Minibinder design against a Caudoviricetes minor tail protein

The target is a minor tail protein from unclassified Caudoviricetes.

Target sequence: MTATTARAGRYQDRALDIVKQTHRQDAAGQLEVLGAAPETLAVVLRDPVVTFAEDWAPYVQVSADGVAPVDAAELAKIDPRQAVQLEVKAGYVYDDGEADVQRLALVHLRSRRAVLPDGNMPLVGESAERLAQDAKWLPATITKTFPGVLEAMKFMVNYAQGHTDAVWITTVEPGWRPDLVTSVVLEQGTELWEPLAALALSAGLRLWADEDGAWNLAPKTTLAGVTAAFLKQGPNTTVKKVEDVLSREGWYNAAALTYQWKDAQGVEKSVVGTWSPAAPAGLDAGAGCRTYAADRPGPVSQWQANENARLTVANLSSRGWSYVVDSVAMYWLRPGMTVQVDLANGTTARHIVRRVAFQVAEGTMTVTTREPSNTEES

Starting binder sequence: MKKYRRRLKRRYRKVRKRVKGNKRKERKVGKLLEYFLRKGKWVYDEGRLDYYERLFIKNAEEVVAEN

The two are predicted to dock like this:
């Protein structure tokens, strides 16, 4: 009995107990050179903020304040121009003294600003998409056929990471959708993130690099799932503030996606994918409609273009109703998870996490949500 | 939880034997193991552990099959 009930609300129950939110923070500098052993450098972190945002590239962004090492050799090793990673750990220390502190994020160091000789040292770290944004195709222009979408992405990420294979976490099968990758062109000077992002959009998928440095490829979550946390207003709860936001900013309920490309014979091709609400004129006329329009590279079929328009609307229409919740940190929360928001006025809603920012020193988080789809199929 | 870790390590050992001698693949499978052990620490739903084990197997087999 207790195991089933406790498991359904386990982390929420622990967060509601009289829990002292405490964390241990580690910053690990890791210099990785082909053929060289990695080195870990301890750095004391102050005020780390770790943010996970569903629509960001980079997906994970970290800021923290460190202290500059007095030793010149140690300071010199903290060099973001090299393969240096920053690890932030966070977690809980409970009233009985037990601790549950684990990696919150491992990211690539982007900048280190040190006030010398032993002053403040702000650090910025980002997930691996930024490596693909930094990388541009330097070899001669190639045109290549891949067995499927996943293989094409692995190829481009391998290049972007300095010819180093990535760890991939995906349900997408090898050889899936060869029709989308029959003629992948990489021109000299192309930023690798551009074709990666474009291919993901053409396939109707989300591509991101996570807090462990693994690359992920999966559909964006549109339906509510298992509730990962209960964010309840009221006395003696973990929630400190809730904003209830209704807005047209970033909200769209219709889409027109124009795909253009040249086929293997050099013939110009164009397909427009559309999606709109079921359209009795009174429902989508004037005031009730906002159309998203974009141009995208192909090739895609008419079916895929329409499906991509549907998925675009599912995502963008979800942004019209959001909660912004300040709470005691629940370090397991990530974009795509479902939360239940219980307002003091009796309103209850299940929303999908869109963004979570952890203020680790305070033991708090700010969660931004989006509305799940109504599950209507087209 | 102890059952999940034991099952995952069993799966890992089987795959590691199949990639023995290939340091790149050994490292990738090792990183997959570490990844799913960490994911298991943040469990909020029992069914997710079974899903994580299946996802480990699927992605580890892909490492084995790489050129």
């Amino acid at each position: 009995m207790t195991a089933t009930t406790a498991r359904a609300g386990r982390y929420q129950d622990r967060a509601l107990d009289i829990v002292k939110q405490t964390h241990r923070q580690d910053a690990a500098g890791q210099l990785e050179v082909l053929g060289a052993a990695p080195e870990t450098l301890a750095v004391v972190l102050r005020d780390p903020v770790v943010t996970f945002a569903e629509d960001w590239a980079p997906y994970v962004q970290v800021s923290a304040d460190g202290v500059a090492p007095v030793d010149a050799a140690e300071l010199a090793k903290i060099d973001p121009r090299q393969a240096v990673q920053l690890e932030v750990k966070a977690g809980y220390v409970y009233d009985d003294g037990e601790a549950d502190v684990q990696r919150l994020a491992l990211v690539h160091l982007r900048s280190r600003r040190a006030v010398l000789p032993d002053g403040n040292m702000p650090l910025v770290g980002e997930s691996a998409e930024r490596l693909a944004q930094d990388a541009k195709w330097l070899p001669a222009t190639i045109t290549k056929t891949f067995p499927g979408v996943l293989e094409a992405m692995k190829f481009m990420v391998n290049y972007a990471q300095g010819h180093t294979d990535a760890v991939w976490i995906t349900t997408v099968e090898p050889g899936w959708r060869p029709d989308l990758v029959t003629s992948v062109v990489l021109e000299q000077g192309t930023e690798l993130w551009e074709p990666l992002a474009a291919l993901a959009l053409s396939a109707g998928l989300r591509l991101w690099a996570d807090e462990d440095g693994a690359w992920n490829l999966a559909p964006k979550t549109t339906l509510a799932g298992v509730t990962a946390a209960f964010l309840k207003q009221g006395p003696n709860t973990t929630v400190k503030k809730v904003e209830d936001v209704l807005s047209r900013e970033g909200w769209y309920n219709a889409a027109a996606l124009t795909y253009q490309w040249k086929d293997a014979q050099g013939v110009e091709k164009s397909v427009v994918g559309t999606w709109s609400p079921a359209a009795p004129a009174g429902l989508d006329a004037g005031a009730g409609c906002r159309t998203y329009a974009a141009d995208r590279p192909g090739p895609v079929s008419q079916w895929q273009a329409n499906e991509n328009a549907r998925l675009t609307v599912a995502n963008l229409s979800s942004r019209g109703w959001s909660y912004v919740v300040d709470s005691v940190a629940m370090y397991w929360l990530r974009p795509g998870m479902t939360v239940q928001v219980d307002l003091a006025n009796g309103t209850t809603a299940r929303h999908i996490v869109r963004r979570v920012a952890f203020q680790v020193a305070e033991g708090t988080m700010t969660v931004t949500t989006r509305e799940p789809s109504n599950t209507e199929e087209s | 939880m102890k059952k999940y870790r034991r099952r995952l390590k069993r799966r890992y050992r089987k795959v590691r034997k199949r990639v023995k001698g290939n340091k790149r693949k050994e490292r990738k499978v090792g990183k997959l193991l570490e990844y799913f052990l960490r994911k298991g620490k943040w469990v909020y739903d029992e069914g997710r552990l079974d899903y994580y084990e299946r996802l480990f197997i699927k992605n580890a087999e892909e490492v084995v099959a790489e050129n």

Every structure and binding outcome described here is computed, not measured.

Design 1. E46->N replaces a salt bridge partner of target R7, and N59->Y replaces a hydrogen bond partner of the target's T170 backbone, both in binder helix 3. Calculations indicate that the pair strongly disfavors complex formation. No reliable binding geometry emerges, and the effects of the two mutations cannot be separated.

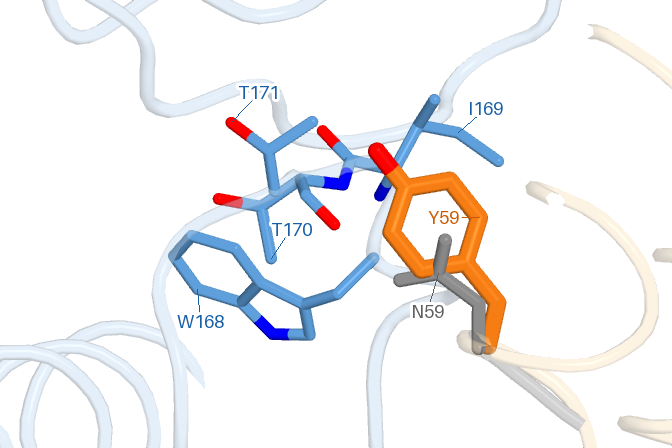
N59->Y overlaid on the parent's pose near target W168, I169, T170 and T171, with the old side chain gray, the new one orange and target residues blue. Dashes in these pictures mark polar contacts in a single prediction; only those that persist from model to model count as bonds in the text.

Design 2. K28->R and Y35->D change helix 2, where K28 forms a salt bridge with target D165, and Y35 lies against target I169, D210, D212 and A214, hydrogen bonding to D210. Relative to the parent, the pair makes a much poorer predicted binder. Its placement is uncertain, but D35 plausibly brings a repelling charge next to two target aspartates.

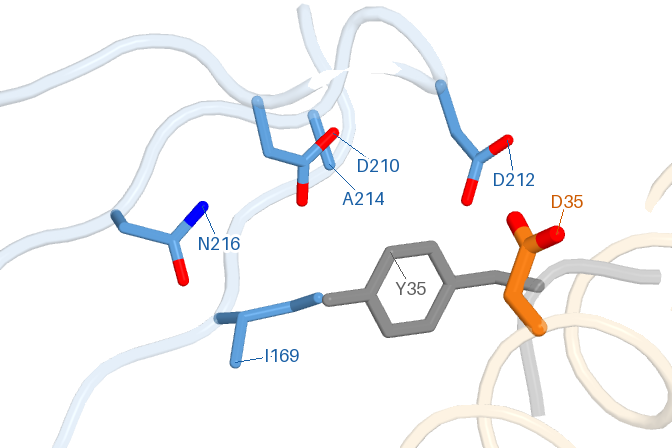
Y35->D beside target I169, D210, D212 and A214.

Design 3. K28->N removes the charge paired with target D165, while E66->K reverses a negative charge near that same aspartate. With both in place, the modelled binder falls far short of the parent. Although K66 might seem to relieve a repulsion, no dependable complex is available to explain the result.

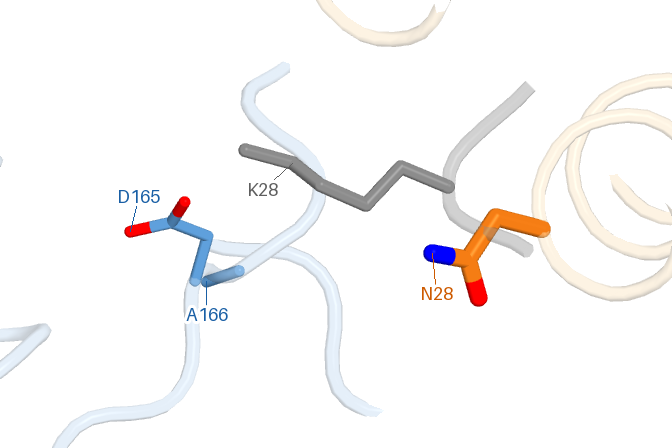
K28->N near target D165 and A166.

Design 4. F36->K replaces a helix 2 ring that rests on target I169. The prediction places it far below the parent, with no clear binding mode. A charged lysine is probably a poor cover for this hydrophobic side chain.

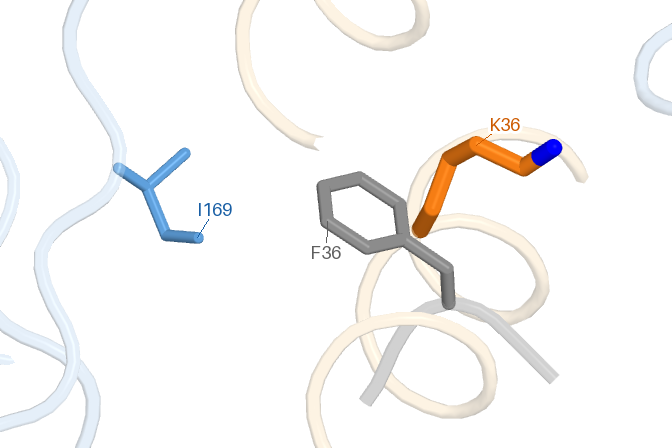
F36->K next to target I169.

Design 5. K58->Y changes a helix 3 lysine that touches target T171 and hydrogen bonds to the backbone of T170 and V172. Set against the parent, the variant is a stronger predicted binder and is carried forward. Y58 lies against target V172, and binder N59 gains contact with target I169 and a hydrogen bond to T170. A better fit along this stretch may outweigh losses elsewhere, including the bridge from binder E46 to target R7.

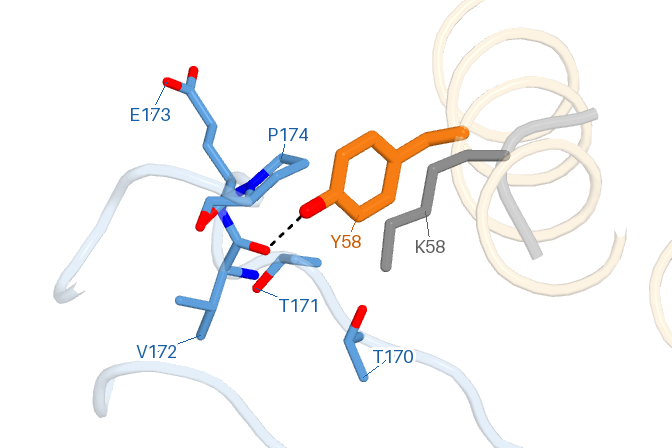
K58->Y along target T170 to P174.

Design 6. K28->L gives up the salt bridge to target D165, and Y35->I removes the ring that sits among target I169, D210, D212 and A214. Versus the parent, this variant is predicted to bind more strongly, and both mutations are kept. L28 touches target D165 and V167, while I35 touches target V167 and D212. Binder L32 regains target V167, and binder R27 and K39 engage the target's D165 backbone and D210, respectively. A hydrophobic cluster around V167 probably helps, though neither mutation can be credited alone.

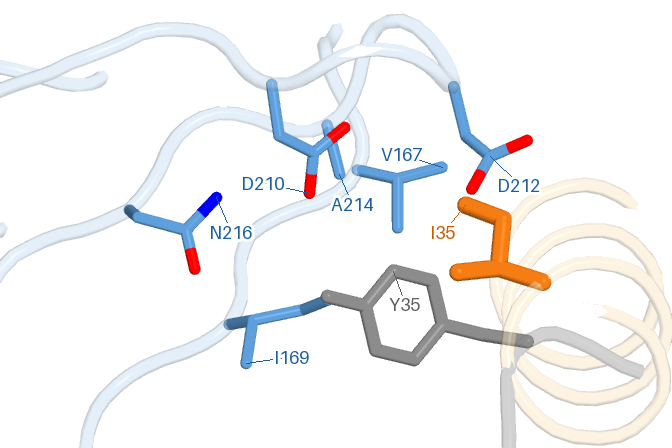
Y35->I among target V167, I169, D210 and D212.

Design 7. K41->R alters a binder loop residue that touches target Q102 and makes a backbone hydrogen bond with it. Calculations indicate a roughly neutral effect on complex formation, so the parent stays. R41 still touches Q102 and adds a salt bridge to target D100, perhaps offset by the loss of the bridge between binder K39 and target D210.

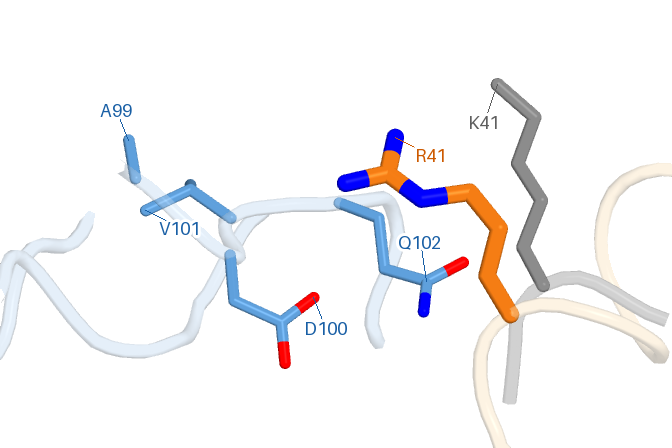
K41->R beside target A99 to Q102.

Design 8. L28->F enlarges the residue lying against target D165 and V167. Relative to the parent, it makes the binder far poorer in the model. F28 keeps both contacts and adds target A166, but binder R27 and W42 lose their hydrogen bonds to the target backbone at D165 and R103. The ring may be too bulky to fit without disturbing other contacts.

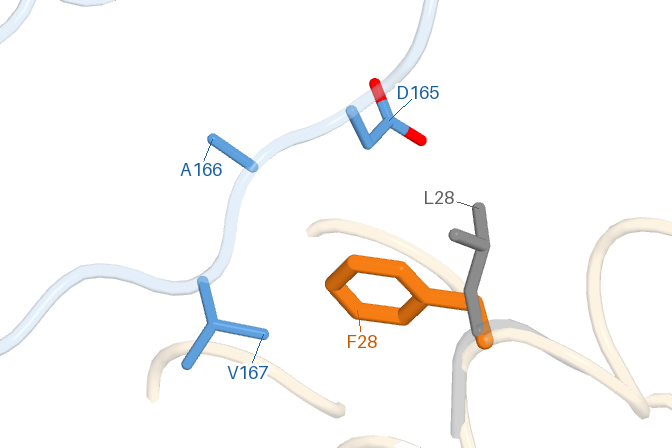
L28->F near target D165, A166 and V167, with the parent overlaid on the new pose.

Design 9. D45->L changes a loop residue with no consistent target partner, and E66->N changes one that now forms a salt bridge with target K154. With these mutations, the binder is predicted to underperform the parent by a wide margin. The model cannot place it reliably. Losing the bridge or exposing a leucine could each contribute.

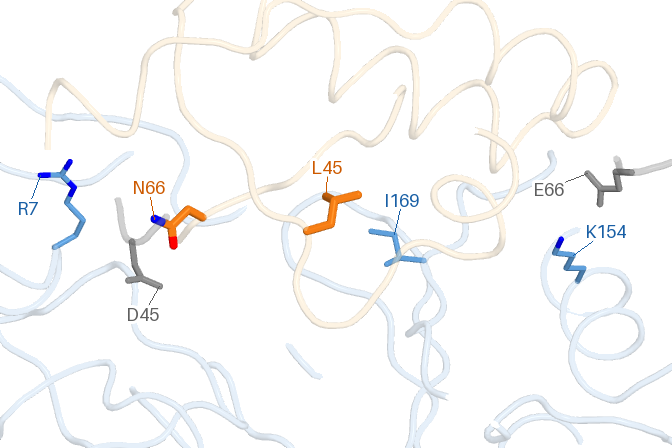
D45->L and E66->N overlaid on the parent's pose, with target R7, K154 and I169.

Design 10. K39->P replaces the helix 2 lysine paired with target D210. Modelling puts it far below the parent and finds no convincing complex. Design 7 loses the same bridge at little net cost, so distortion of the helix by proline is the likelier cause.

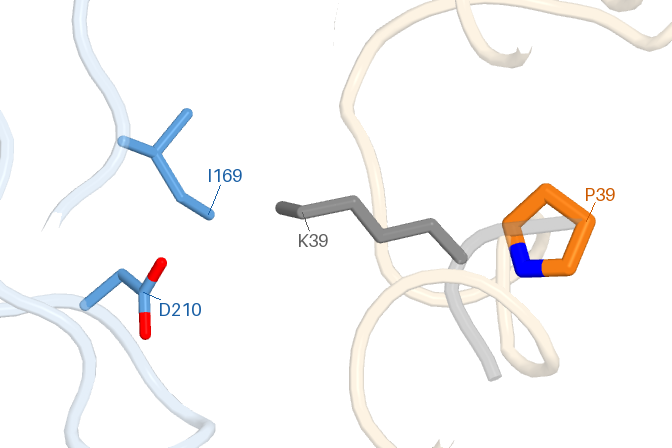
K39->P overlaid on the parent's pose near target I169 and D210.

Design 11. L55->G removes a helix 3 side chain that covers target I169 and T171. Set against the parent, the variant is expected to bind far more weakly. Its position on the target is unresolved, but glycine probably both leaves a gap and loosens the helix.

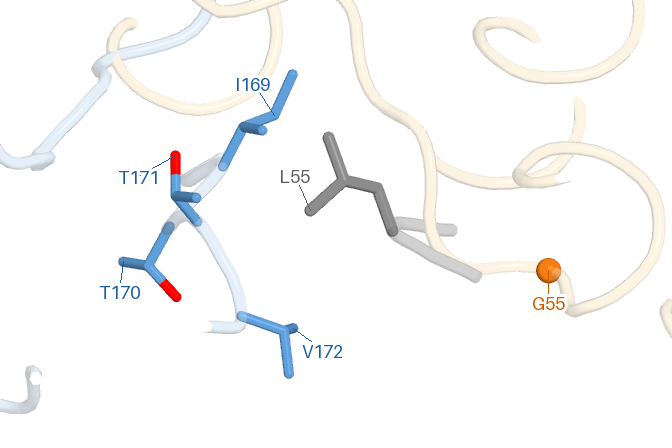
L55->G overlaid on the parent's pose along target I169 to V172.

Design 12. K41->R returns at the loop position touching target Q102, together with E62->L, which removes a helix 3 salt bridge to target R177. Versus the parent, this is the stronger predicted binder, and it becomes the new parent. R41 pairs with target D100, and L62 rests on target P174. The binder shifts, and its W42 gains target G91, Y92 and a hydrogen bond to D100, while some contacts lapse, including binder I35 with target V167. Since K41->R alone is neutral, the gain likely needs L62, by itself or together with R41.

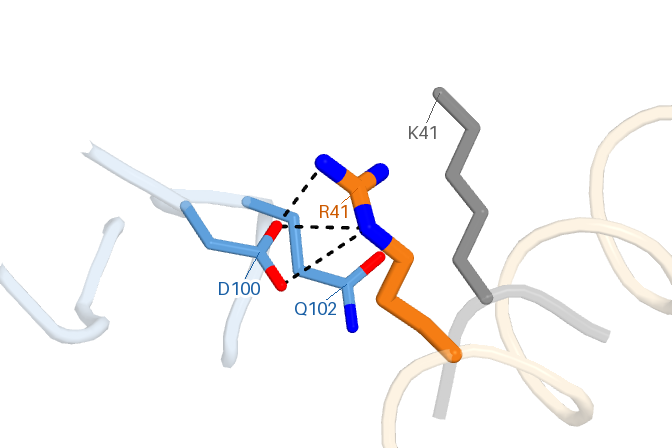
K41->R with target D100 and Q102.

Design 13. L32->H puts a polar ring in place of a helix 2 leucine touching target V167. Calculations indicate that it disfavors complex formation. H32 keeps that contact and hydrogen bonds to the target's W168 backbone, but the pose moves: binder L28 leaves V167, and binder W42 leaves target G91 and Y92. The new bond apparently does not repay the lost packing.

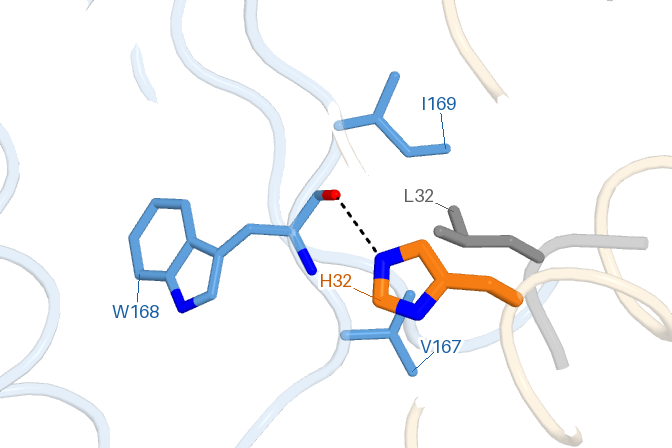
L32->H beside target V167, W168 and I169.

Design 14. L28->M and L32->W replace two leucines that sit against target V167. Relative to the parent, they give a much poorer predicted binder. M28 touches target D165 instead, and W32 spans target V167 and W168. Binder K39 gains salt bridges, but binder R27 and R41 lose their bonds to target D165 and D100. Crowding around V167 is a plausible cause, though each mutation's share is unknown.

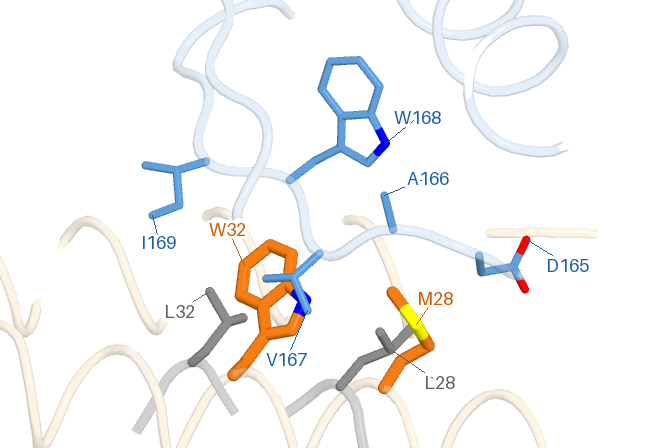
L28->M and L32->W along target D165 to I169.

The best overall is design 12, which carries K28->L, Y35->I, K41->R, K58->Y and E62->L. It is predicted to bind far better than the start, with a confidently modelled interface.

Final binder sequence: MKKYRRRLKRRYRKVRKRVKGNKRKERLVGKLLEIFLRKGRWVYDEGRLDYYERLFIYNAELVVAEN

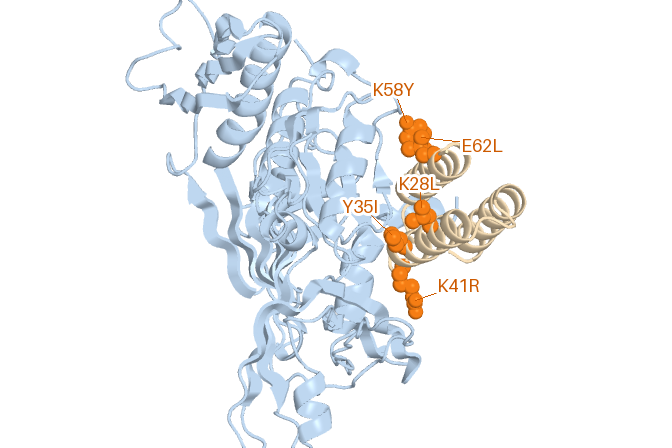
The final complex, with the target pale blue, the binder pale orange and side chains that differ from the start as orange spheres.

The predictions favor hydrophobic cover for target V167 and I169: leucines at binder positions 28 and 32 for the first, and binder F36 and L55 for the second. Along target T170 to P174, they favor binder Y58 and N59, which combine packing with hydrogen bonds to the target backbone, and a leucine at 62. Binder W42 supplies a large aromatic group against target Y92, Y331 and W332, while binder I35 lies against target D212. Complementary charges surround these contacts, with binder R24, R38, R41 and E66 meeting target D165, D212, D100 and K154, respectively.

The predictions disfavor the aromatic replacements tried at binder positions 28 and 32, lysine at 36, proline at 39 and glycine at 55. Aspartate at 35 is also suspect, though it appears only in a pair. An added salt bridge or hydrogen bond does not by itself improve predicted binding, so each should be weighed against the contacts it displaces.